# Substitutions in an antibody Fv against an Actinomycetes winged helix protein

A helical glutamate stood out at the modelled binding site of the target, a winged helix DNA-binding domain-containing protein from Actinomycetes. The starting antibody Fv surrounded it with aromatic rings and positive charges. All structures were predictions, and every effect on binding was assessed by computation on the modelled interfaces rather than by measurement.

Target sequence: MNSTNRRHPRLDLNPAFTNPLRFSLMAALSGAESLTFKYARDFLDTTDSTLSKHISALEELGYVQVSKGFAGKFPQTSIKLSGAGKRAWRDHLDVLRAIAQSGPAPS

Starting Fv: VH: EVTLKESGPALVKPTQTLTLTCTFSGFSKDELWPVIGWIRQPPGKALEWLANIFLSDKKRYNPSLKNRLTISKDTSKNQVVLTMTNMDPVDTATYYCARSEVKSFNVWGQGTMVTVSS VL: DIQMTQSPSSLSASVGDRVTITCLASEDIYGQLAWYQQKPGKAPKLLIYAAYRLQSGVPSRFSGSGSGTDYTLTISSLQPEDFATYYCQQAYKFPLTFGGGTKVEIK

Modelled complex:
């Protein structure tokens, strides 16, 4: 008998979202159509190098898309959740909710 | 649904440069641009990853092929181009382009066979 | 580079058999493992991603399991259309690498 369908919900947590800054970046992106790099850096109280590292990791997983262009004559980088990123974020939040609700039945 | 098609020469002489084009369509508006990779397979042998390209123009290459590979994109034509220099008979393979998601390849082109011989 | 070792390199089986294919990674890949099916003259087809997640449209007789360095693809009841070569691929870090393949043949 295969019982793999009866797993504790924590086993479905997405490890890409465990870092607190990366978790917070995903949350910020989920509430917006896109964010500029500069806005996201300042909003999350982080540095260029740290934010760039996390955006790169998310881009390689296919969860964000990074567009480079200009605002007038100034270079501007924008970040947006991909469809896969939106689905992965929603699934991760559902897993967190399931974990929070998974305690023993009260008596 | 994303569809992909490889194009390029079927025959290349040793030392020449191979240029392959991947043309794609059908990606959803939630995916502004698909992540495209190239994979090859020598006849009767295993798959070998070559390169990925992202919308940001970030690129990842198989280091075993060092400076032989160049990947580029043309967003207006929905094309990704792979160039491989100094071709050798051991590079004879079917070359695939594929959409990458979570570093896995969930949509593949039909592949194009490239033979390297005199 | 992460090396992927598949076993067996080939196997013979009958329709209805349970088939198990093993993939070993040279280092921990944290469940970031994909399985592909390839029929002669055709492109590979993704079956399983993230070790156990079934790609859309893939029959439920296919399942994946494992953790750390050890991963398994199982076909619970082999069908005529399942005679093919199967490849694993680590999806953890670049360069992306594939196993050597397992050819499943009719007995």
């Amino acid at each position: 008998m295969n019982s793999t369908n009866r797993r504790h919900p924590r086993l479905d947590l997405n490890p890409a979202f465990t870092n607190p800054l990366r978790f917070s970046l995903m949350a910020a992106l989920s509430g917006a159509e896109s964010l500029t790099f500069k806005y996201a850096r300042d909003f999350l109280d982080t540095t260029d190098s740290t934010l760039s590292k996390h955006i790169s990791a998310l881009e390689e997983l296919g969860y964000v898309q990074v567009s480079k262009g200009f605002a007038g004559k100034f270079p501007q980088t924008s970040i947006k959740l991909s469809g896969a990123g939106k689905r992965a974020w929603r699934d991760h939040l559902d897993v967190l909710r399931a974990i929070a609700q998974s305690g023993p039945a009260p008596s | 649904e994303v569809t992909l098609k490889e194009s390029g020469p079927a025959l290349v002489k040793p030392t020449q440069t191979l240029t392959l084009t991947c043309t794609f369509s059908g990606f959803s508006k939630d995916e502004l641009w698909p992540v495209i990779g190239w994979i090859r397979q020598p006849p009767g042998k295993a798959l070998e990853w070559l390169a990925n390209i992202f919308l940001s123009d970030k690129k990842r290459y198989n280091p075993s092929l060092k400076n032989r590979l160049t990947i580029s994109k043309d967003t207006s034509k929905n094309q990704v181009v792979l160039t491989m220099t100094n071709m050798d008979p051991v590079d004879t393979a079917t070359y695939y382009c594929a959409r990458s998601e979570v570093k896995s390849f969930n949509v593949w082109g039909q592949g194009t066979m490239v033979t390297v011989s005199s | 580079d992460i090396q992927m070792t598949q076993s067996p390199s080939s196997l013979s089986a009958s329709v209805g058999d349970r088939v198990t294919i093993t993939c070993l990674a040279s280092e921990d890949i944290y469940g970031q493992l994909a399985w592909y099916q390839q029929k002669p003259g055709k492109a590979p087809k993704l079956l399983i991603y993230a070790a156990y997640r079934l790609q859309s449209g893939v029959p439920s007789r296919f399942s994946g399991s494992g953790s750390g360095t050890d991963y398994t693809l199982t076909i619970s009841s082999l069908q005529p259309e399942d005679f093919a070569t199967y490849y694993c691929q680590q999806a953890y870090k670049f360069p992306l690498t594939f196993g050597g393949g397992t050819k499943v043949e009719i007995k």

HC and LC denote the antibody's heavy and light chains, each numbered sequentially. The glutamate, target Glu60, met HC Phe54, Lys58, Arg60 and Lys103, along with LC Phe94. The site also included target strand residues Gln65, Val66 and Lys80, and a helical stretch from Gly83 to Arg87. Each variant was made from the incumbent, the best design up to that point, and compared with it.

## HC Asp30 to Ser

Changing HC Asp30 to Ser in CDR-H1 was predicted to be severely damaging. The aspartate had only grazed target Leu81, Ser82, Gly83 and Lys86, yet the variant could not be placed reliably on the target. Losing negative charge near Lys86 may have mattered, although such faint contacts did not explain the size of the effect.

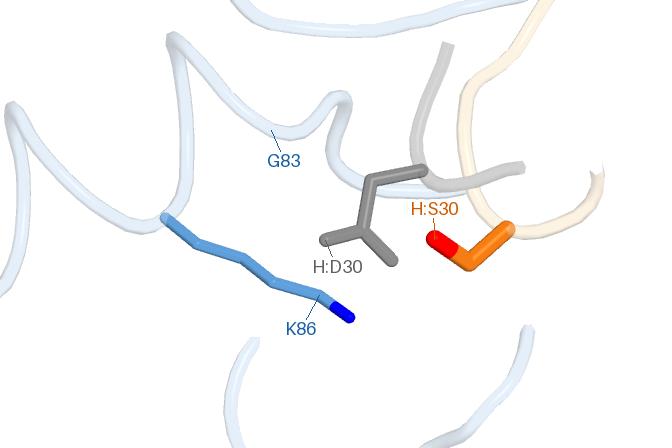
HC Asp30 (gray) to Ser (orange), overlaid on the earlier design's pose, with target Gly83 and Lys86 in blue. The close-ups each come from a single predicted structure, whose polar contacts are dashed; the discussion ignores those that don't recur across predictions.

## HC Glu31 to Asp

With HC Glu31 to Asp, predicted binding was stronger. Glutamate had brushed target Gln65, Gly83 and Arg87, whereas aspartate hydrogen-bonded to the Gly83 backbone. Being one methylene shorter probably put the carboxylate in a better position for this bond. Elsewhere, HC Ser56 gained a backbone hydrogen bond to target Glu59. This variant became the incumbent.

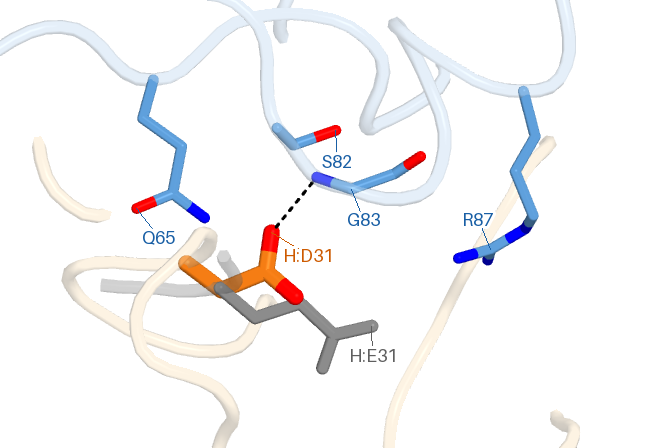
HC Glu31 to Asp, with target Gln65, Ser82, Gly83 and Arg87.

## HC Asp30 to His

The substitution HC Asp30 to His was computed to be unfavorable. In the new incumbent, Asp30 made a backbone hydrogen bond to target Lys80 and a salt bridge with target Lys86. Histidine kept the hydrogen bond but lost the salt bridge, suggesting that the negative charge was useful.

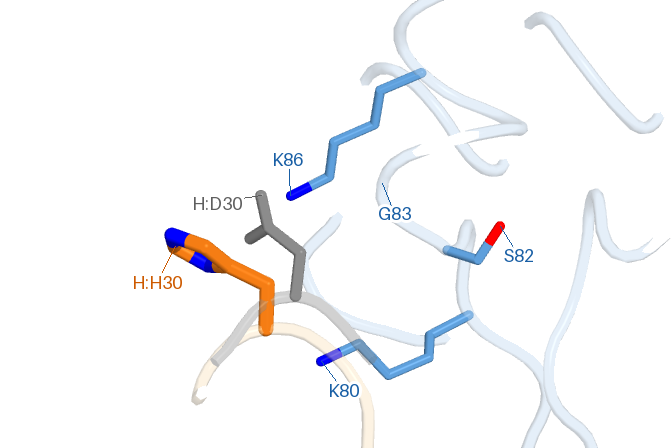
HC Asp30 to His, with target Lys80, Ser82, Gly83 and Lys86.

## HC Asp30 to Asn

Predicted binding was far weaker for HC Asp30 to Asn. The incumbent's contacts with target Lys80 and Lys86 gave way to a complex too uncertain to interpret. Asparagine is close to aspartate in size and shape but neutral, so the result again pointed to charge.

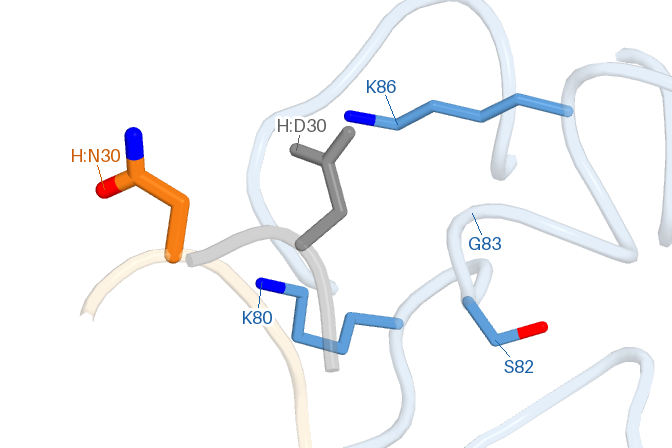
HC Asp30 to Asn, overlaid on the earlier design's pose, with target Lys80, Ser82, Gly83 and Lys86.

## HC Ser56 to His

In CDR-H2, HC Ser56 to His was computed to be highly unfavorable. Serine had hydrogen-bonded to target Glu59 and rested against target Val66, with which it also shared a backbone-to-backbone hydrogen bond. The variant had no dependable binding mode. An imidazole ring was plausibly too bulky for a spot where the two main chains came so close.

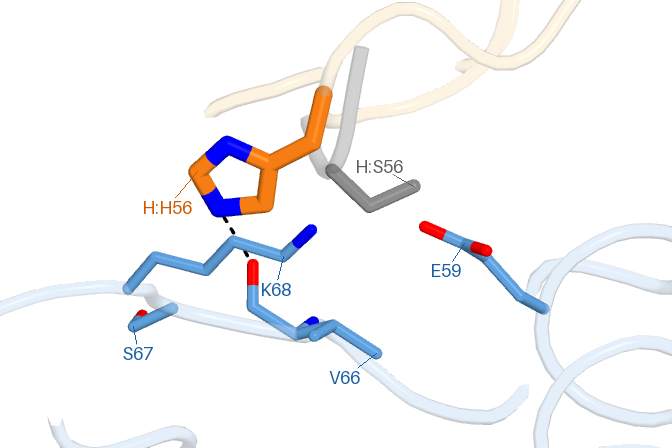
HC Ser56 to His, with target Glu59, Val66, Ser67 and Lys68.

## HC Asp30 to Lys

HC Asp30 to Lys was predicted to be very damaging. The acid paired with target Lys86 became a base, and no trustworthy arrangement of the complex emerged. Repulsion from that lysine was a reasonable inference, though the variant offered no reliable contacts to confirm it.

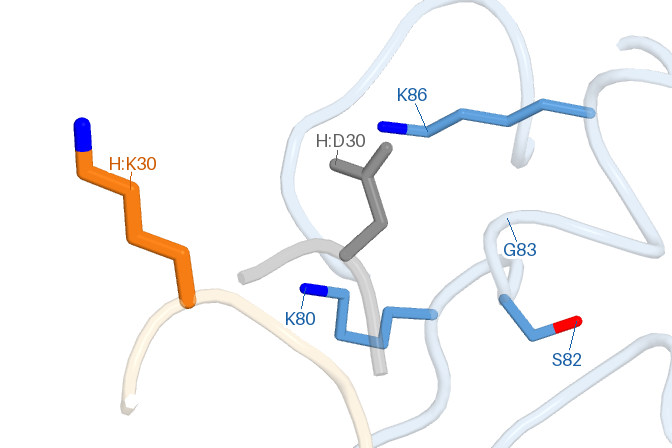
HC Asp30 to Lys, overlaid on the earlier design's pose, with target Lys80, Ser82, Gly83 and Lys86.

## HC Leu32 to Val

Changing HC Leu32 to Val in CDR-H1 weakened predicted binding. Leucine had lain against target Lys80 and made a backbone hydrogen bond to target Gln65, while valine kept only a glancing contact with Gln65. The shorter, beta-branched side chain probably could not reach the lysine and may have shifted the loop.

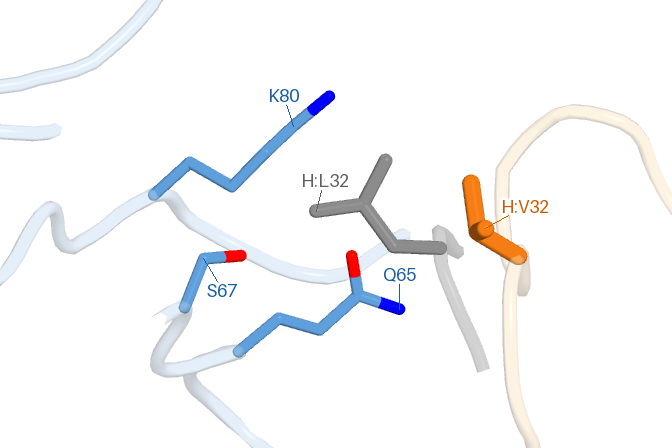
HC Leu32 to Val, with target Gln65, Ser67 and Lys80.

## HC Phe54 to Gly

For HC Phe54 to Gly in CDR-H2, predicted binding was much weaker. The ring had covered target Glu59 and Glu60, and without it the Fv's position was uncertain. Glutamates offer methylene groups for packing as well as charge. Glycine presumably gave up that packing and may also have loosened the loop.

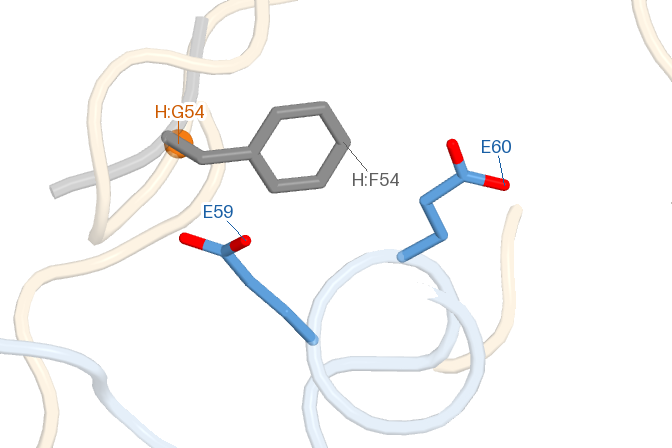
HC Phe54 to Gly, overlaid on the earlier design's pose, with target Glu59 and Glu60.

## HC Phe54 to Tyr

HC Phe54 to Tyr was predicted to be advantageous. Both rings lay against target Glu59 and Glu60, so the contacts did not explain the gain. A hydroxyl may suit these polar surroundings, but no new hydrogen bond appeared. HC Tyr54 was carried forward with Asp31.

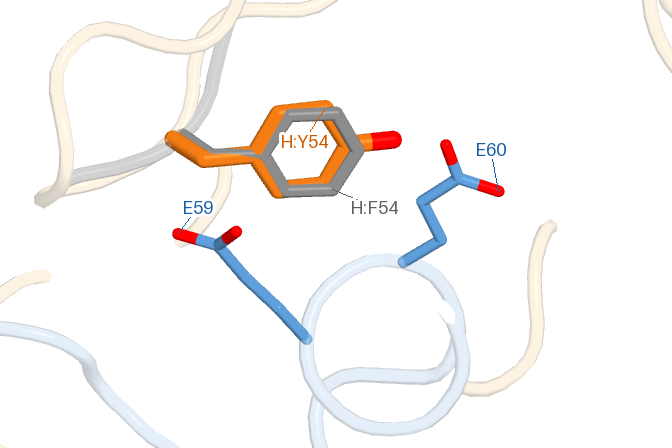
HC Phe54 to Tyr, with target Glu59 and Glu60.

## HC Ser56 to Arg

The substitution HC Ser56 to Arg was computed to be strongly unfavorable. Serine had fitted closely against target Glu59 and Val66, whereas the arginine variant could not be positioned with any certainty. Although arginine could in principle pair with Glu59, this result and that for histidine suggested that space was the tighter constraint.

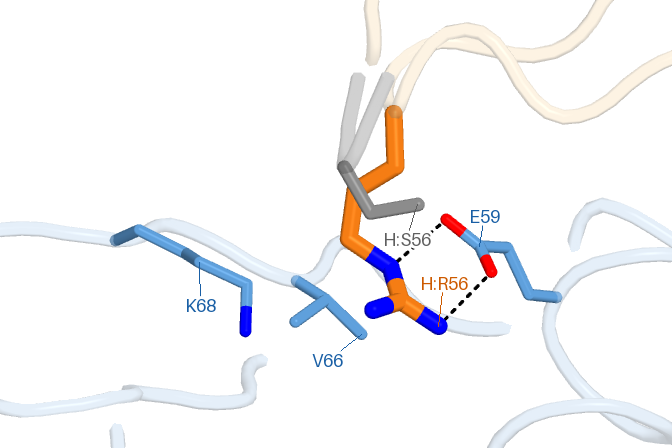
HC Ser56 to Arg, with target Glu59, Val66 and Lys68.

## HC Val102 to Leu

In CDR-H3, HC Val102 to Leu gave weaker predicted binding. Both residues formed a main-chain hydrogen bond with target Leu61 and leaned on target Tyr63. The unchanged contacts left the loss unexplained, although the more compact valine may have fitted better.

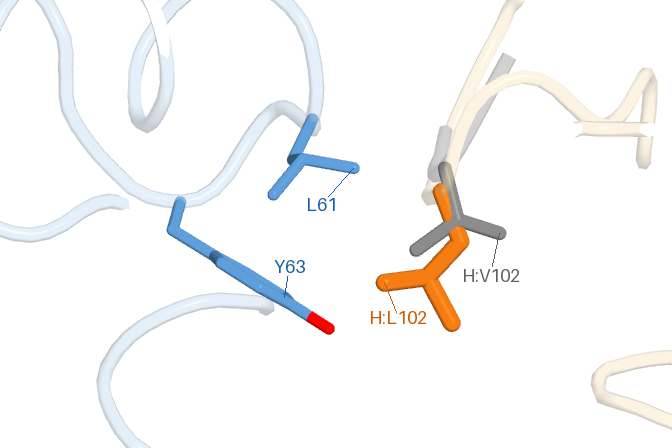
HC Val102 to Leu, with target Leu61 and Tyr63.

## HC Lys103 to Leu

HC Lys103 to Leu, also in CDR-H3, was predicted to be damaging. In the incumbent, the lysine only skimmed target Glu60. Leucine settled against target Leu61 instead, while HC Lys58 lost its salt bridge with target Glu59. The new hydrophobic contact apparently did not make up for poorer charge pairing at this acidic patch.

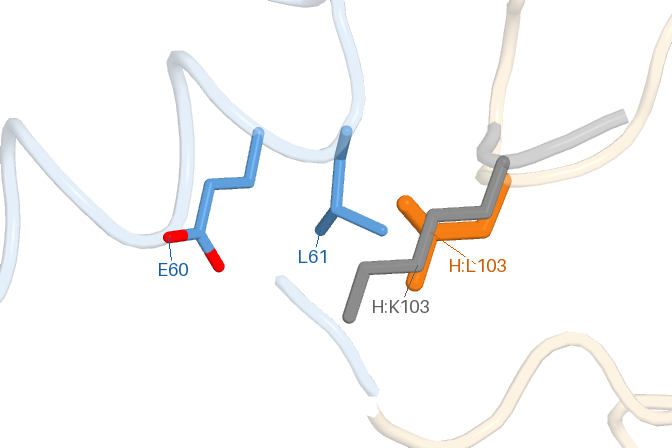
HC Lys103 to Leu, with target Glu60 and Leu61.

## HC Asp30 to Lys in the Tyr54 background

Repeated on the incumbent carrying HC Tyr54, HC Asp30 to Lys was computed to be unfavorable. The salt bridge with target Lys86 disappeared, and the new lysine found no stable partner. HC Leu32 also lost its backbone hydrogen bond to target Gln65, and HC Leu55 its packing against target Val66. The charge reversal thus seemed to disturb both CDR-H1 and CDR-H2.

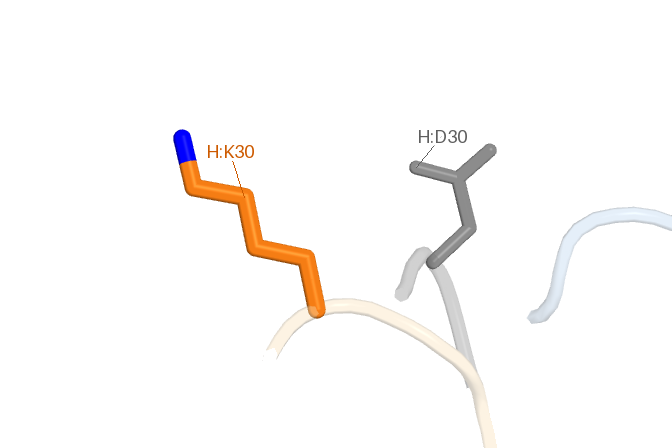
HC Asp30 to Lys, with the earlier binder overlaid on the new pose and no target residue near enough to be drawn.

## HC Glu101 to Arg

Predicted binding was weaker with HC Glu101 to Arg in CDR-H3. Both side chains contacted target Ala84, but glutamate formed a salt bridge with target Arg87, whereas arginine put a positive charge beside it. Trading attraction for repulsion was the likely cause.

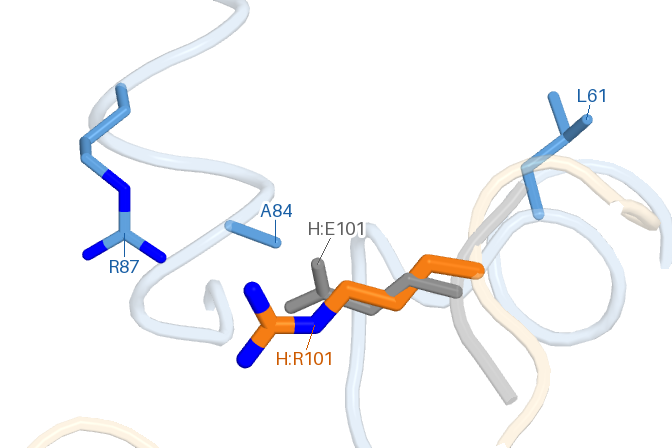
HC Glu101 to Arg, with target Leu61, Ala84 and Arg87.

## HC Trp33 to Phe

In CDR-H1, HC Trp33 to Phe was computed to be favorable. Each residue made a backbone hydrogen bond to target Gln65, so the contacts gave no clear reason. The smaller ring may have sat more comfortably within the antibody. The substitution was retained.

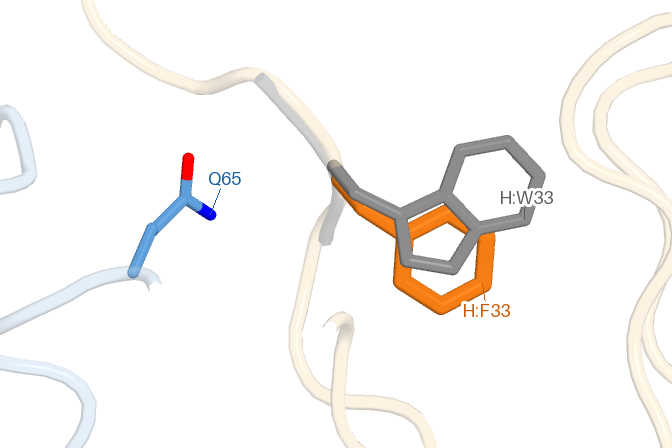
HC Trp33 to Phe, with target Gln65.

## HC Glu31 to Asp, Trp33 to Phe and Phe54 to Tyr combined

The best design overall carried these three substitutions. Its predicted binding was far stronger than that of the starting Fv, and its interface was modelled with confidence.

Final Fv: VH: EVTLKESGPALVKPTQTLTLTCTFSGFSKDDLFPVIGWIRQPPGKALEWLANIYLSDKKRYNPSLKNRLTISKDTSKNQVVLTMTNMDPVDTATYYCARSEVKSFNVWGQGTMVTVSS VL: DIQMTQSPSSLSASVGDRVTITCLASEDIYGQLAWYQQKPGKAPKLLIYAAYRLQSGVPSRFSGSGSGTDYTLTISSLQPEDFATYYCQQAYKFPLTFGGGTKVEIK

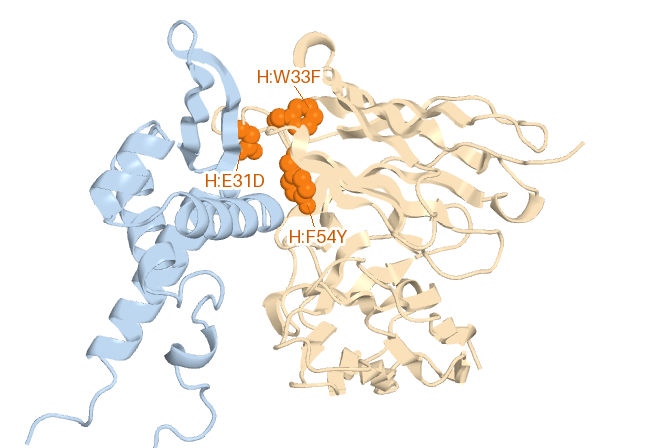
The whole final complex, with the target in pale blue, the Fv in pale orange and the substituted side chains HC Asp31, Phe33 and Tyr54 as orange spheres.

The predictions favored a binder that matched the site's two oppositely charged patches. At the acidic patch, HC Lys58, Arg60 and Lys103 formed salt bridges with target Glu60, and HC Lys58 also paired with target Glu59. HC Tyr54 and LC Phe94 added aromatic packing, with tyrosine the best residue tried at HC position 54. The basic helix called for acids: HC Asp30 against target Lys86, HC Glu101 against target Arg87, and the short HC Asp31 at the target Gly83 backbone.

Elsewhere, the models favored closely fitting residues that supported backbone hydrogen bonds: a small HC Ser56 at target Val66, HC Leu32 and Phe33 at target Gln65, and a compact HC Val102 at target Leu61. LC Tyr52 and Arg53 hydrogen-bonded to target Asp12, but the light chain, like HC Lys58 and Arg60, was never varied, so its preferences remained untested.

Within the heavy chain, the predictions weighed most heavily against losing the acid at position 30, stripping the ring from 54 or adding bulk at 56. They also disfavored valine at 32, a positive charge at 101, and leucine at 102 or 103.